Designing a minibinder against a PA2169 family protein

The target is a PA2169 family four-helix-bundle protein from Arenimonas, possibly one domain of a larger chain. Its site spans neighbouring helices and a loop, and mixes aromatic, aliphatic and charged side chains.

Target sequence: MTRPSATLNELVEALNDGIAFFGLAAERSTSAAHIELFQRVRHLKETIAADLRAEVARNGDEPAGHGSWLGSFRQSYADLRARLASDSEASFIAALEEQEDRIVAAFRDATAQDQPQRVRELAASYLPEVEQMHDSLRALQRTTGR

Starting design, a 76-residue minibinder: MSEEERRRRAVAELRSDLRELEAEAAGLGASEEAREILRRMERKIERLEAGEEEVDTVYDSFRSDLVFLFDLLYGN

A model of the two together, with the target as the first chain:
């Protein structure tokens, strides 16, 4: 049985990687509309991550360890880079959308009946917003020519 | 573990990480922009050591700095 804090920490780690990547996307973009969307995604992720970290702390558990974080982040960055087809914003948006696909799936999995009740409740409470932001990113991807 | 112990451990780990990143950047002929990011990261470690920042906040902030650094070092 997966401990509630292990599942929550996994979600926090994925959200934190995304916060950094959408920050880069916002910095590189010249479109005010695109920047606004990227910042909304970052803000949502920051809010969710803070709530999930607070739940880990309430359980009396240690938040995700930071001791190998640099290696983990290098891998996440390398994975993002490997998905880029070109140097364009459209290619970057496509790579971000694929990563968001995985995050949506992780939240859906966290609502599964075999998860502890508190994990299911937290994931379910945020899933509509996570799905809405994913849909917004998919719409952006379609307009920028995947 | 006490919050003070978490802080001391985080400072040591982040300094080691920063030294690794500085060496990596130097080996690649880092731009002034990349060096400024590294200096900013060092200032964050200093604030953490002084008790002016929380451990998790600094690690999250480092992650943001890292993506910009890597984009400068390895991006187009």
């Amino acid at each position: 049985m997966t401990r509630p804090s292990a599942t929550l920490n996994e979600l926090v780690e994925a959200l934190n990687d995304g916060i950094a990547f959408f920050g880069l996307a916002a910095e590189r973009s010249t479109s005010a509309a695109h920047i606004e969307l990227f910042q909304r995604v970052r803000h949502l992720k920051e809010t969710i991550a803070a709530d999930l970290r607070a739940e880990v702390a309430r359980n009396g558990d240690e938040p995700a360890g930071h001791g190998s974080w640099l290696g983990s982040f290098r891998q996440s960055y390398a994975d993002l880079r490997a998905r880029l087809a070109s140097d364009s914003e459209a290619s970057f948006i496509a790579a971000l959308e694929e990563q968001e696909d995985r995050i949506v799936a992780a939240f859906r999995d966290a609502t599964a009946q075999d998860q502890p009740q508190r994990v299911r409740e937290l994931a379910a409470s945020y899933l509509p917003e996570v799905e809405q932001m994913h849909d917004s990113l998919r719409a952006l991807q379609r307009t920028t020519g995947r | 573990m006490s919050e003070e112990e978490r802080r001391r451990r985080a400072v040591a780990e982040l300094r080691s990480d920063l030294r690794e990143l500085e060496a990596e950047a130097a080996g690649l002929g880092a731009s002034e922009e990349a060096r400024e990011i590294l200096r900013r990261m060092e200032r964050k470690i200093e604030r953490l050591e002084a008790g002016e920042e929380e451990v998790d906040t600094v690690y999250d902030s480092f992650r943001s700095d890292l993506v910009f650094l890597f984009d400068l070092l390895y991006g187009n």

Every structure and effect here comes from a prediction model, and no binding was measured. Each mutant is compared with the parent sequence, meaning the best design so far. Edited residues always belong to the binder, and the residues they contact belong to the target.

Mutant 1. In binder helix 3, Asp56 touches target Arg53 and hydrogen-bonds to His66, while Phe68 rests on Gly23, Leu24 and Glu27. What do D56N and F68Y do? Result: Predicted binding is sharply reduced, and the model cannot place the binder reliably. Losing a charge near Arg53 or adding a hydroxyl near Leu24 could be responsible.

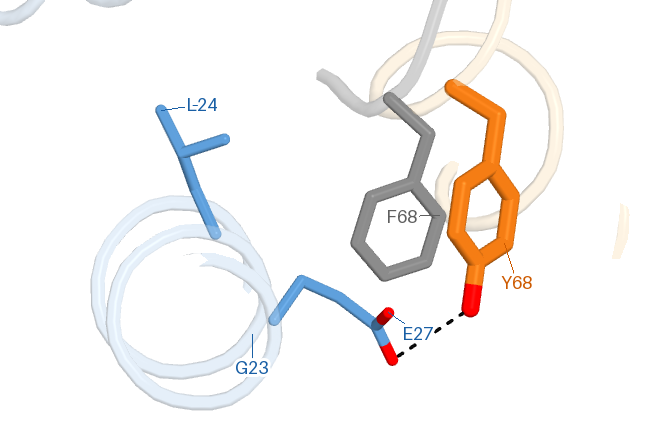
F68Y beside target Gly23, Leu24 and Glu27, with the old side chain gray, the new one orange and target residues blue. In every panel, a dashed line is a polar contact in that particular model; some don't hold up in repeat predictions, and the text doesn't count them.

Mutant 2. D56G removes the side chain facing Arg53 and His66. V67L enlarges a helix 3 valine set among target Ala20, Phe21, Leu24, Phe73 and Tyr77. How does the pair fare? Result: It comes out far behind in the prediction, with no dependable binding arrangement. Leucine may crowd this hollow, and glycine may loosen the helix.

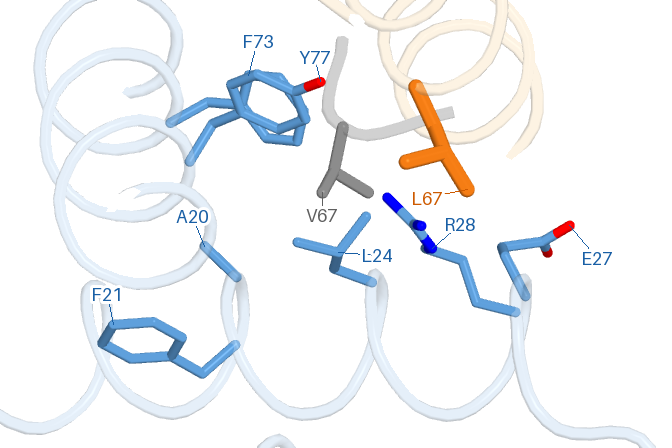
V67L among target Ala20, Phe21, Leu24, Phe73 and Tyr77.

Mutant 3. Tyr59, in helix 3, lies against target His66 and Trp69, and Phe68 covers Leu24. What follows from Y59K with F68S? Result: The predicted loss is large, and the binder's position becomes uncertain. Both edits trade a ring for a polar group, probably giving up nonpolar packing.

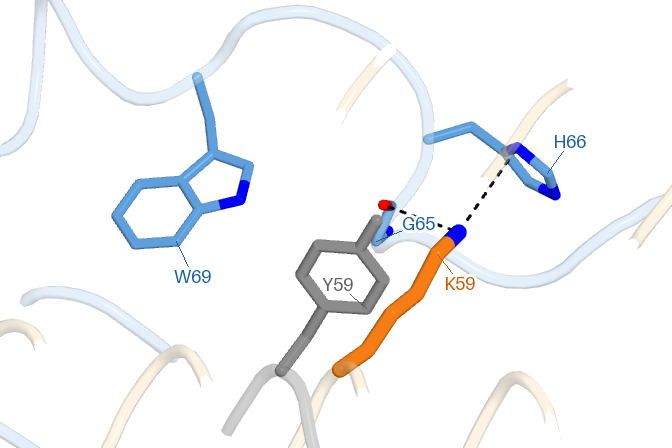
Y59K near target Gly65, His66 and Trp69.

Mutant 4. In helix 1, Arg6 forms a salt bridge with target Glu62, and Glu13 grazes His66 and Gly67. What is the effect of R6L and E13D? Result: Predicted binding is reduced. Leu6 finds no lasting partner, and Asp13 only skims Gly67. Binder Arg9 takes over the bridge, but Leu14 leaves target Trp69 and helix 3 loses contacts too, suggesting a shifted fit.

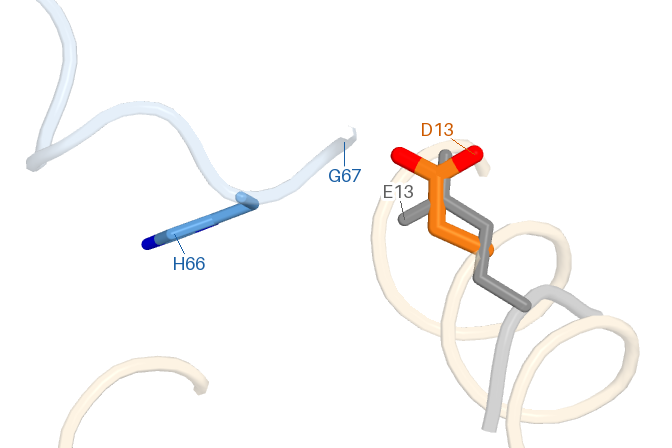
E13D near target His66 and Gly67.

Mutant 5. Glu20, in helix 1, pairs with target Arg74, and Tyr59 leans on His66 and Trp69. Where do E20N and Y59A leave the design? Result: They are predicted to destabilize the complex severely, and no trustworthy model emerges. Removing either the charge pair or the ring could explain it.

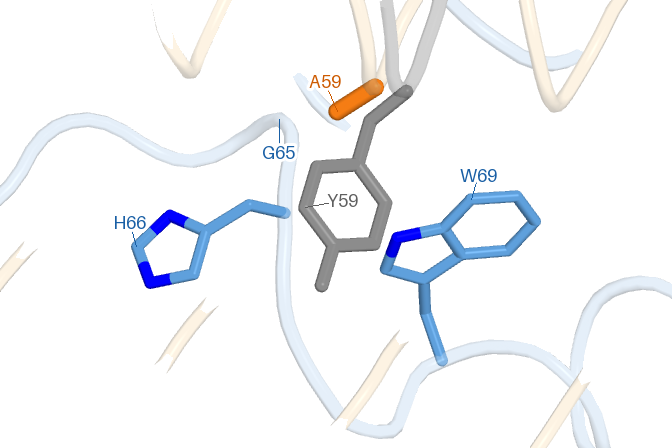
Y59A near target Gly65, His66 and Trp69.

Mutant 6. Leu14 in helix 1 and Leu66 in helix 3 both touch target Trp69, and Leu66 also meets Leu70 and Phe73. What happens with L14F and L66W? Result: The mutant falls far behind in the prediction and has no convincing placement. The rings may be too bulky for the space around Trp69.

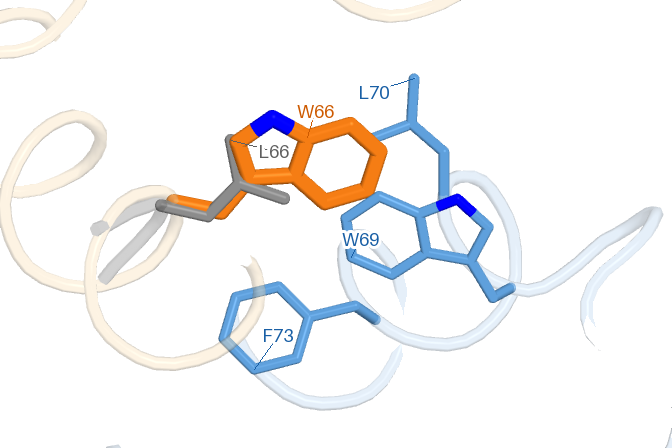
L66W, laid onto the earlier design's pose, with target Trp69, Leu70 and Phe73.

Mutant 7. Glu24, in helix 1, also pairs with target Arg74, and Phe62, in helix 3, touches Trp69. How do E24T and F62M compare with the parent sequence? Result: Predicted binding drops steeply, leaving the arrangement unresolved. Threonine cannot form the salt bridge, a plausible cause, though methionine may contribute.

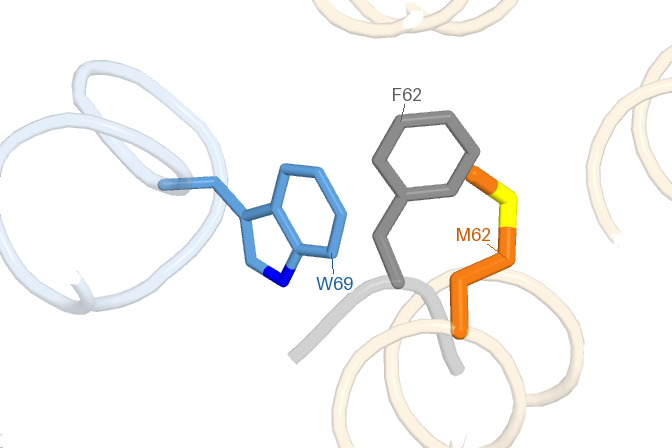
F62M beside target Trp69.

Mutant 8. D56Y puts a ring where aspartate faces Arg53 and His66, and V67A shrinks the valine in the hollow by Ala20 and Phe21. What does the model predict? Result: Predicted binding is improved, and this mutant becomes the parent sequence. Tyr56 lies on target Arg53 and Pro63, Ala67 touches only Ala20, and binder Arg9 pairs with Glu62. The ring may add useful surface, or alanine may let the helix settle closer.

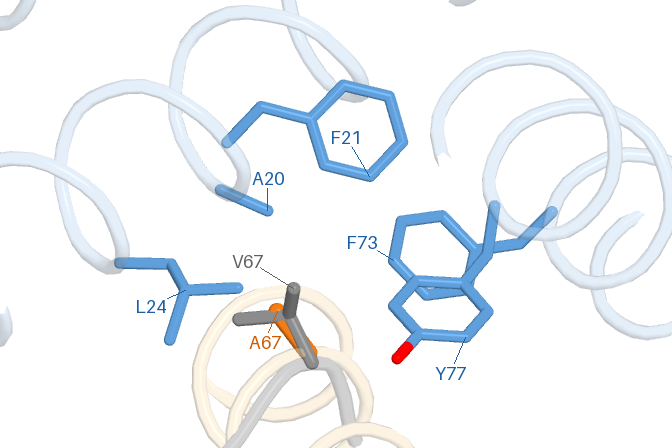
V67A among target Ala20, Phe21, Leu24, Phe73 and Tyr77.

Mutant 9. Binder Asp17, in helix 1, hydrogen-bonds to target Trp69 and touches Leu70, while Phe62 also meets Trp69. What comes of D17S and F62A? Result: Predicted binding is essentially unchanged, so the parent sequence stays. Both smaller residues still reach Trp69, and binder Glu13 gains a hydrogen bond to its backbone, perhaps offsetting the one lost.

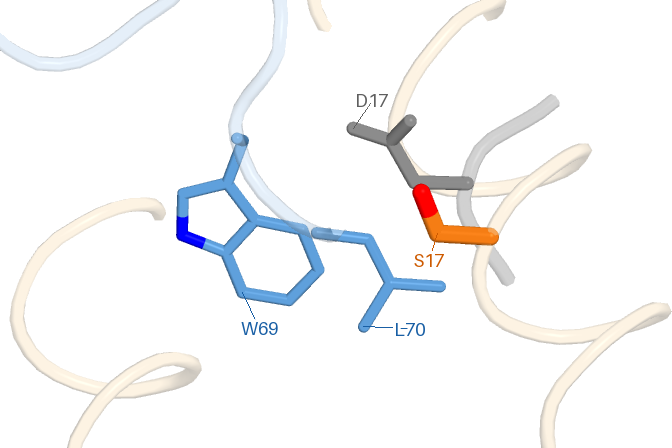
D17S beside target Trp69 and Leu70.

Mutant 10. Tyr59 now contacts target Gly65 and Trp69. Phe70, in helix 3, sits against Phe73, Arg74 and Tyr77. What do Y59I and F70M bring? Result: They bring a large predicted loss. Ile59 hardly reaches the target loop, Met70 keeps only Tyr77, and binder Leu14 and Asp17 lose interactions with Trp69. Greasy side chains apparently cannot replace both flat rings.

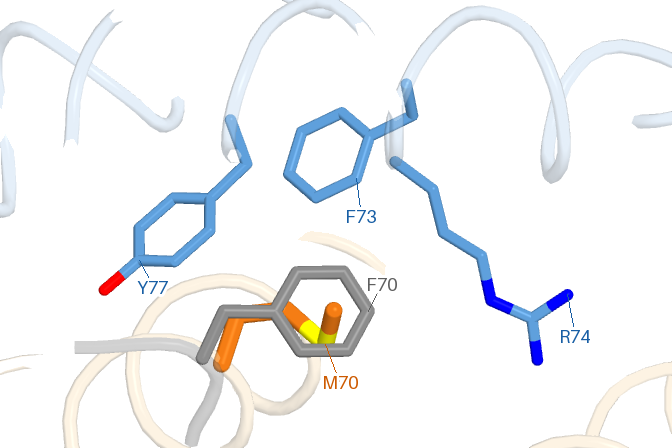
F70M near target Phe73, Arg74 and Tyr77.

Mutant 11. Binder Asp17 bonds to Trp69, Leu66 contacts Trp69, Leu70 and Phe73, and Phe68 covers Leu24 and Glu27. How do D17V, L66A and F68H perform? Result: The trio is predicted to destabilize the complex greatly. Val17 keeps packing but cannot hydrogen-bond, Ala66 touches only Phe73, and His68 only brushes its neighbours. Binder Asp60 also loses target Asn16 and Arg53. Several small losses may add up.

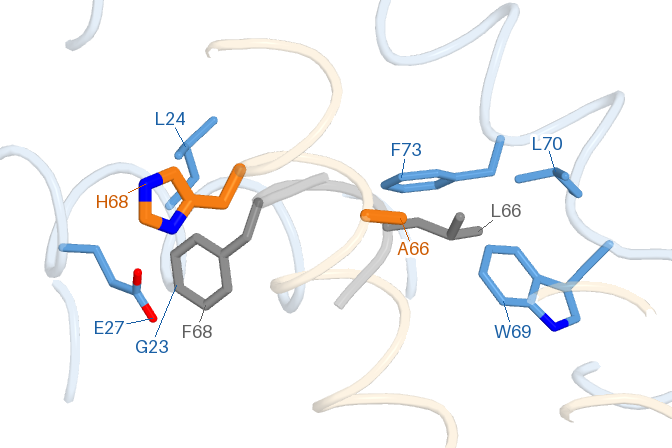
L66A and F68H with target Leu24, Glu27, Trp69 and Phe73.

Mutant 12. L66V shortens the leucine on Trp69, Leu70 and Phe73, and F70M replaces the ring on Phe73, Arg74 and Tyr77. What is the outcome? Result: This mutant comes out behind in the prediction. Val66 gives up Leu70, and Met70 again retains only Tyr77. The repeated pattern hints that methionine covers this patch poorly.

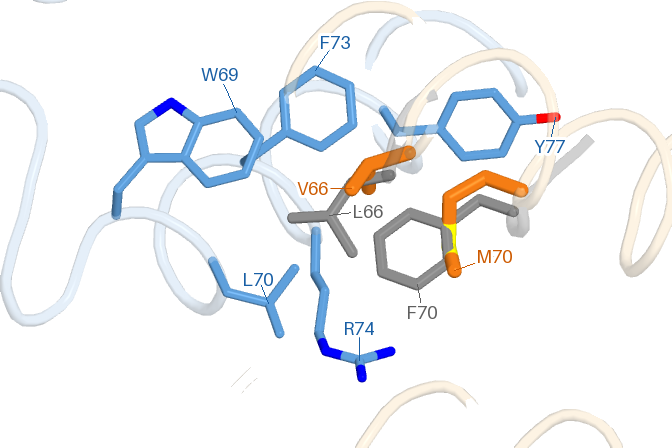
L66V and F70M with target Trp69, Leu70, Phe73, Arg74 and Tyr77.

Mutant 13. Ser2, near the binder's N-terminus, has no stable contact, and Phe62 touches Trp69. Asp71, in helix 3, meets Leu24 and Tyr77 and forms a salt bridge with Arg28. What do S2T, F62A and D71H do? Result: There is a predicted gain, and all three edits enter the parent sequence. Thr2 stays free, and Ala62 still touches Trp69. His71 lies against Leu24 and Arg28 and hydrogen-bonds to the latter. Its mix of packing and polarity may suit this edge, though no mutant tests it alone.

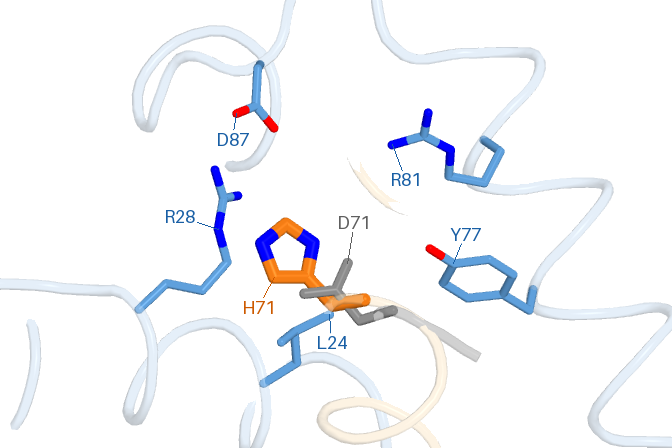
D71H near target Leu24, Arg28 and Tyr77.

Mutant 14. Asp60, in helix 3, pairs with target Arg53 and touches Ile19 and Glu46. Phe68 covers Leu24 and Glu27, and Phe70 lies by Arg74 and Tyr77. How do D60E, F68L and F70Y fare? Result: Predicted binding is much reduced. Glu60 keeps the bridge but nears the like-charged Glu46, and Leu68 loses Glu27. Tyr70 holds its contacts and adds a hydrogen bond to Arg74, so repulsion or thinner packing seems the likelier cause.

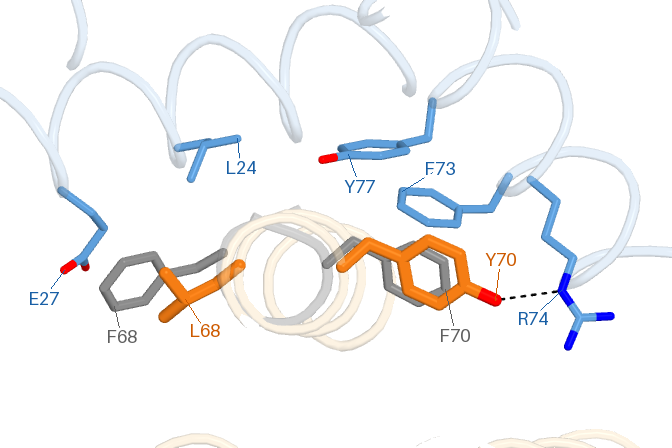
F70Y and F68L with target Leu24, Glu27, Phe73, Arg74 and Tyr77.

Mutant 15. Ser64, in helix 3, hydrogen-bonds to the backbone of target Ile19, while Leu66 and Phe70 flank Phe73. What follows from S64Y, L66M and F70H? Result: The prediction puts this mutant far behind, without a credible docked structure. Histidine may be too polar to replace Phe70, but the edits cannot be separated.

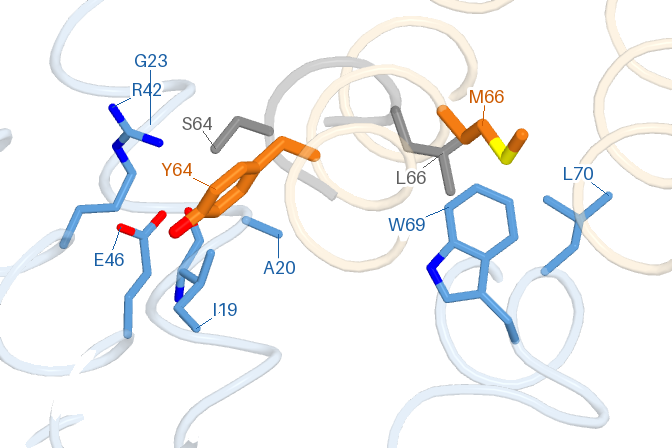
S64Y and L66M, laid onto the earlier design's pose, with target Ile19, Gly23, Trp69 and Leu70.

Mutant 16. Arg63, in helix 3, touches target Asn16, Ala20 and Trp69 and bonds to the Gly65 backbone. Leu66 meets Trp69, Leu70 and Phe73. What is the effect of R63I and L66Q? Result: A heavy predicted loss follows. Ile63 packs broadly but lacks the hydrogen bond, and Gln66 abandons Trp69 and Phe73, bonding to target His66. Helix 1 also loses packing on Trp69, so a polar residue may be disturbing this nonpolar cluster.

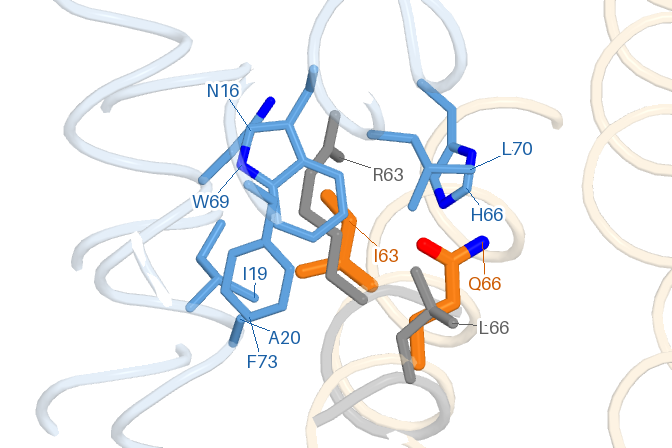
R63I and L66Q with target Asn16, His66, Trp69, Leu70 and Phe73.

Mutant 17. Tyr59 rests on target His66 and Trp69, and Tyr74, late in helix 3, lightly touches Tyr77 and Arg81. What happens with Y59W and Y74F? Result: Predicted binding is strongly reduced. Trp59 trades His66 for Gly65, Phe74 remains peripheral, and binder Arg63 and Phe70 lose hydrogen bonds. The larger ring may fit the loop badly, although the contacts do not explain so large a drop.

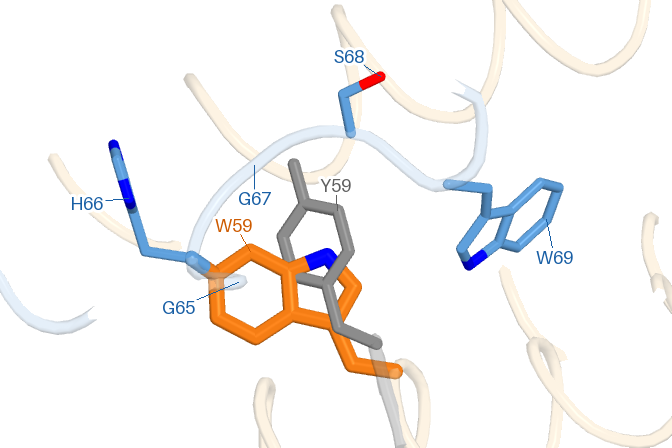
Y59W beside target Gly65, His66 and Trp69.

Mutant 18. S64Y replaces the serine bonded to Ile19, and L66A trims the leucine on Trp69, Leu70 and Phe73. How does this combination do? Result: It is predicted to stabilize the complex and is carried forward. Tyr64 lies over target Gly23, where the absent side chain plausibly leaves room for a ring. Ala66 keeps Trp69 and Phe73, and binder Asp17 regains its bond to Trp69, though Asp60 loses Arg53. Both edits appeared earlier in mutants with large predicted losses, so their companions evidently matter.

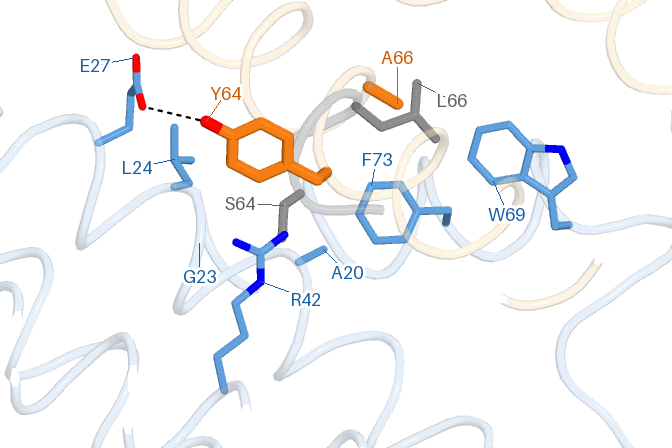
S64Y and L66A with target Gly23, Trp69 and Phe73.

Mutant 18 is the best design overall, combining S2T, D56Y, F62A, S64Y, L66A, V67A and D71H. Its interface is modelled with confidence, and it is far ahead of the start in the prediction.

Final design: MTEEERRRRAVAELRSDLRELEAEAAGLGASEEAREILRRMERKIERLEAGEEEVYTVYDSARYDAAFLFHLLYGN

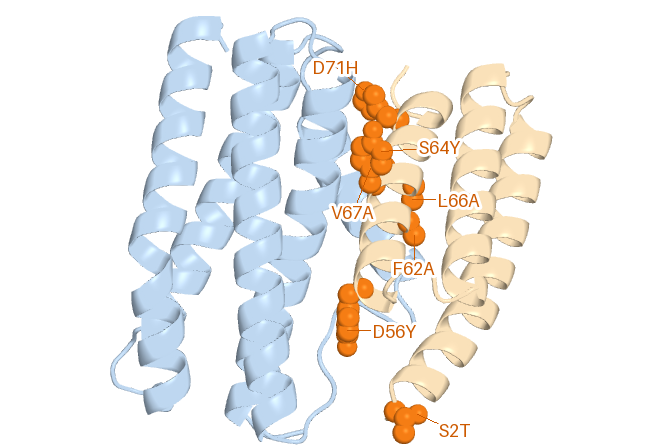
The final complex, with the target pale blue, the binder pale orange and side chains that differ from the start as orange spheres.

Because edits always came in groups, what this target wants is inferred. The predictions favor small nonpolar residues at binder positions 62, 66 and 67, facing target Trp69, Phe73 and Phe21, with rings around them. These are Tyr56 and Tyr59 along the target loop, Tyr64 over Gly23, Phe68 on Leu24, Phe70 against Arg74 and Tyr77, and His71 by Arg28. They also favor keeping binder Leu14 and Arg63 against Trp69, Arg6 paired with target Glu62, and Glu20 and Glu24 paired with Arg74. Changes to avoid, by the same predictions, are bulk at 66 or 67, a polar residue at 66, a longer acid at 60 near target Glu46, and replacement of Tyr59, Phe68 or Phe70.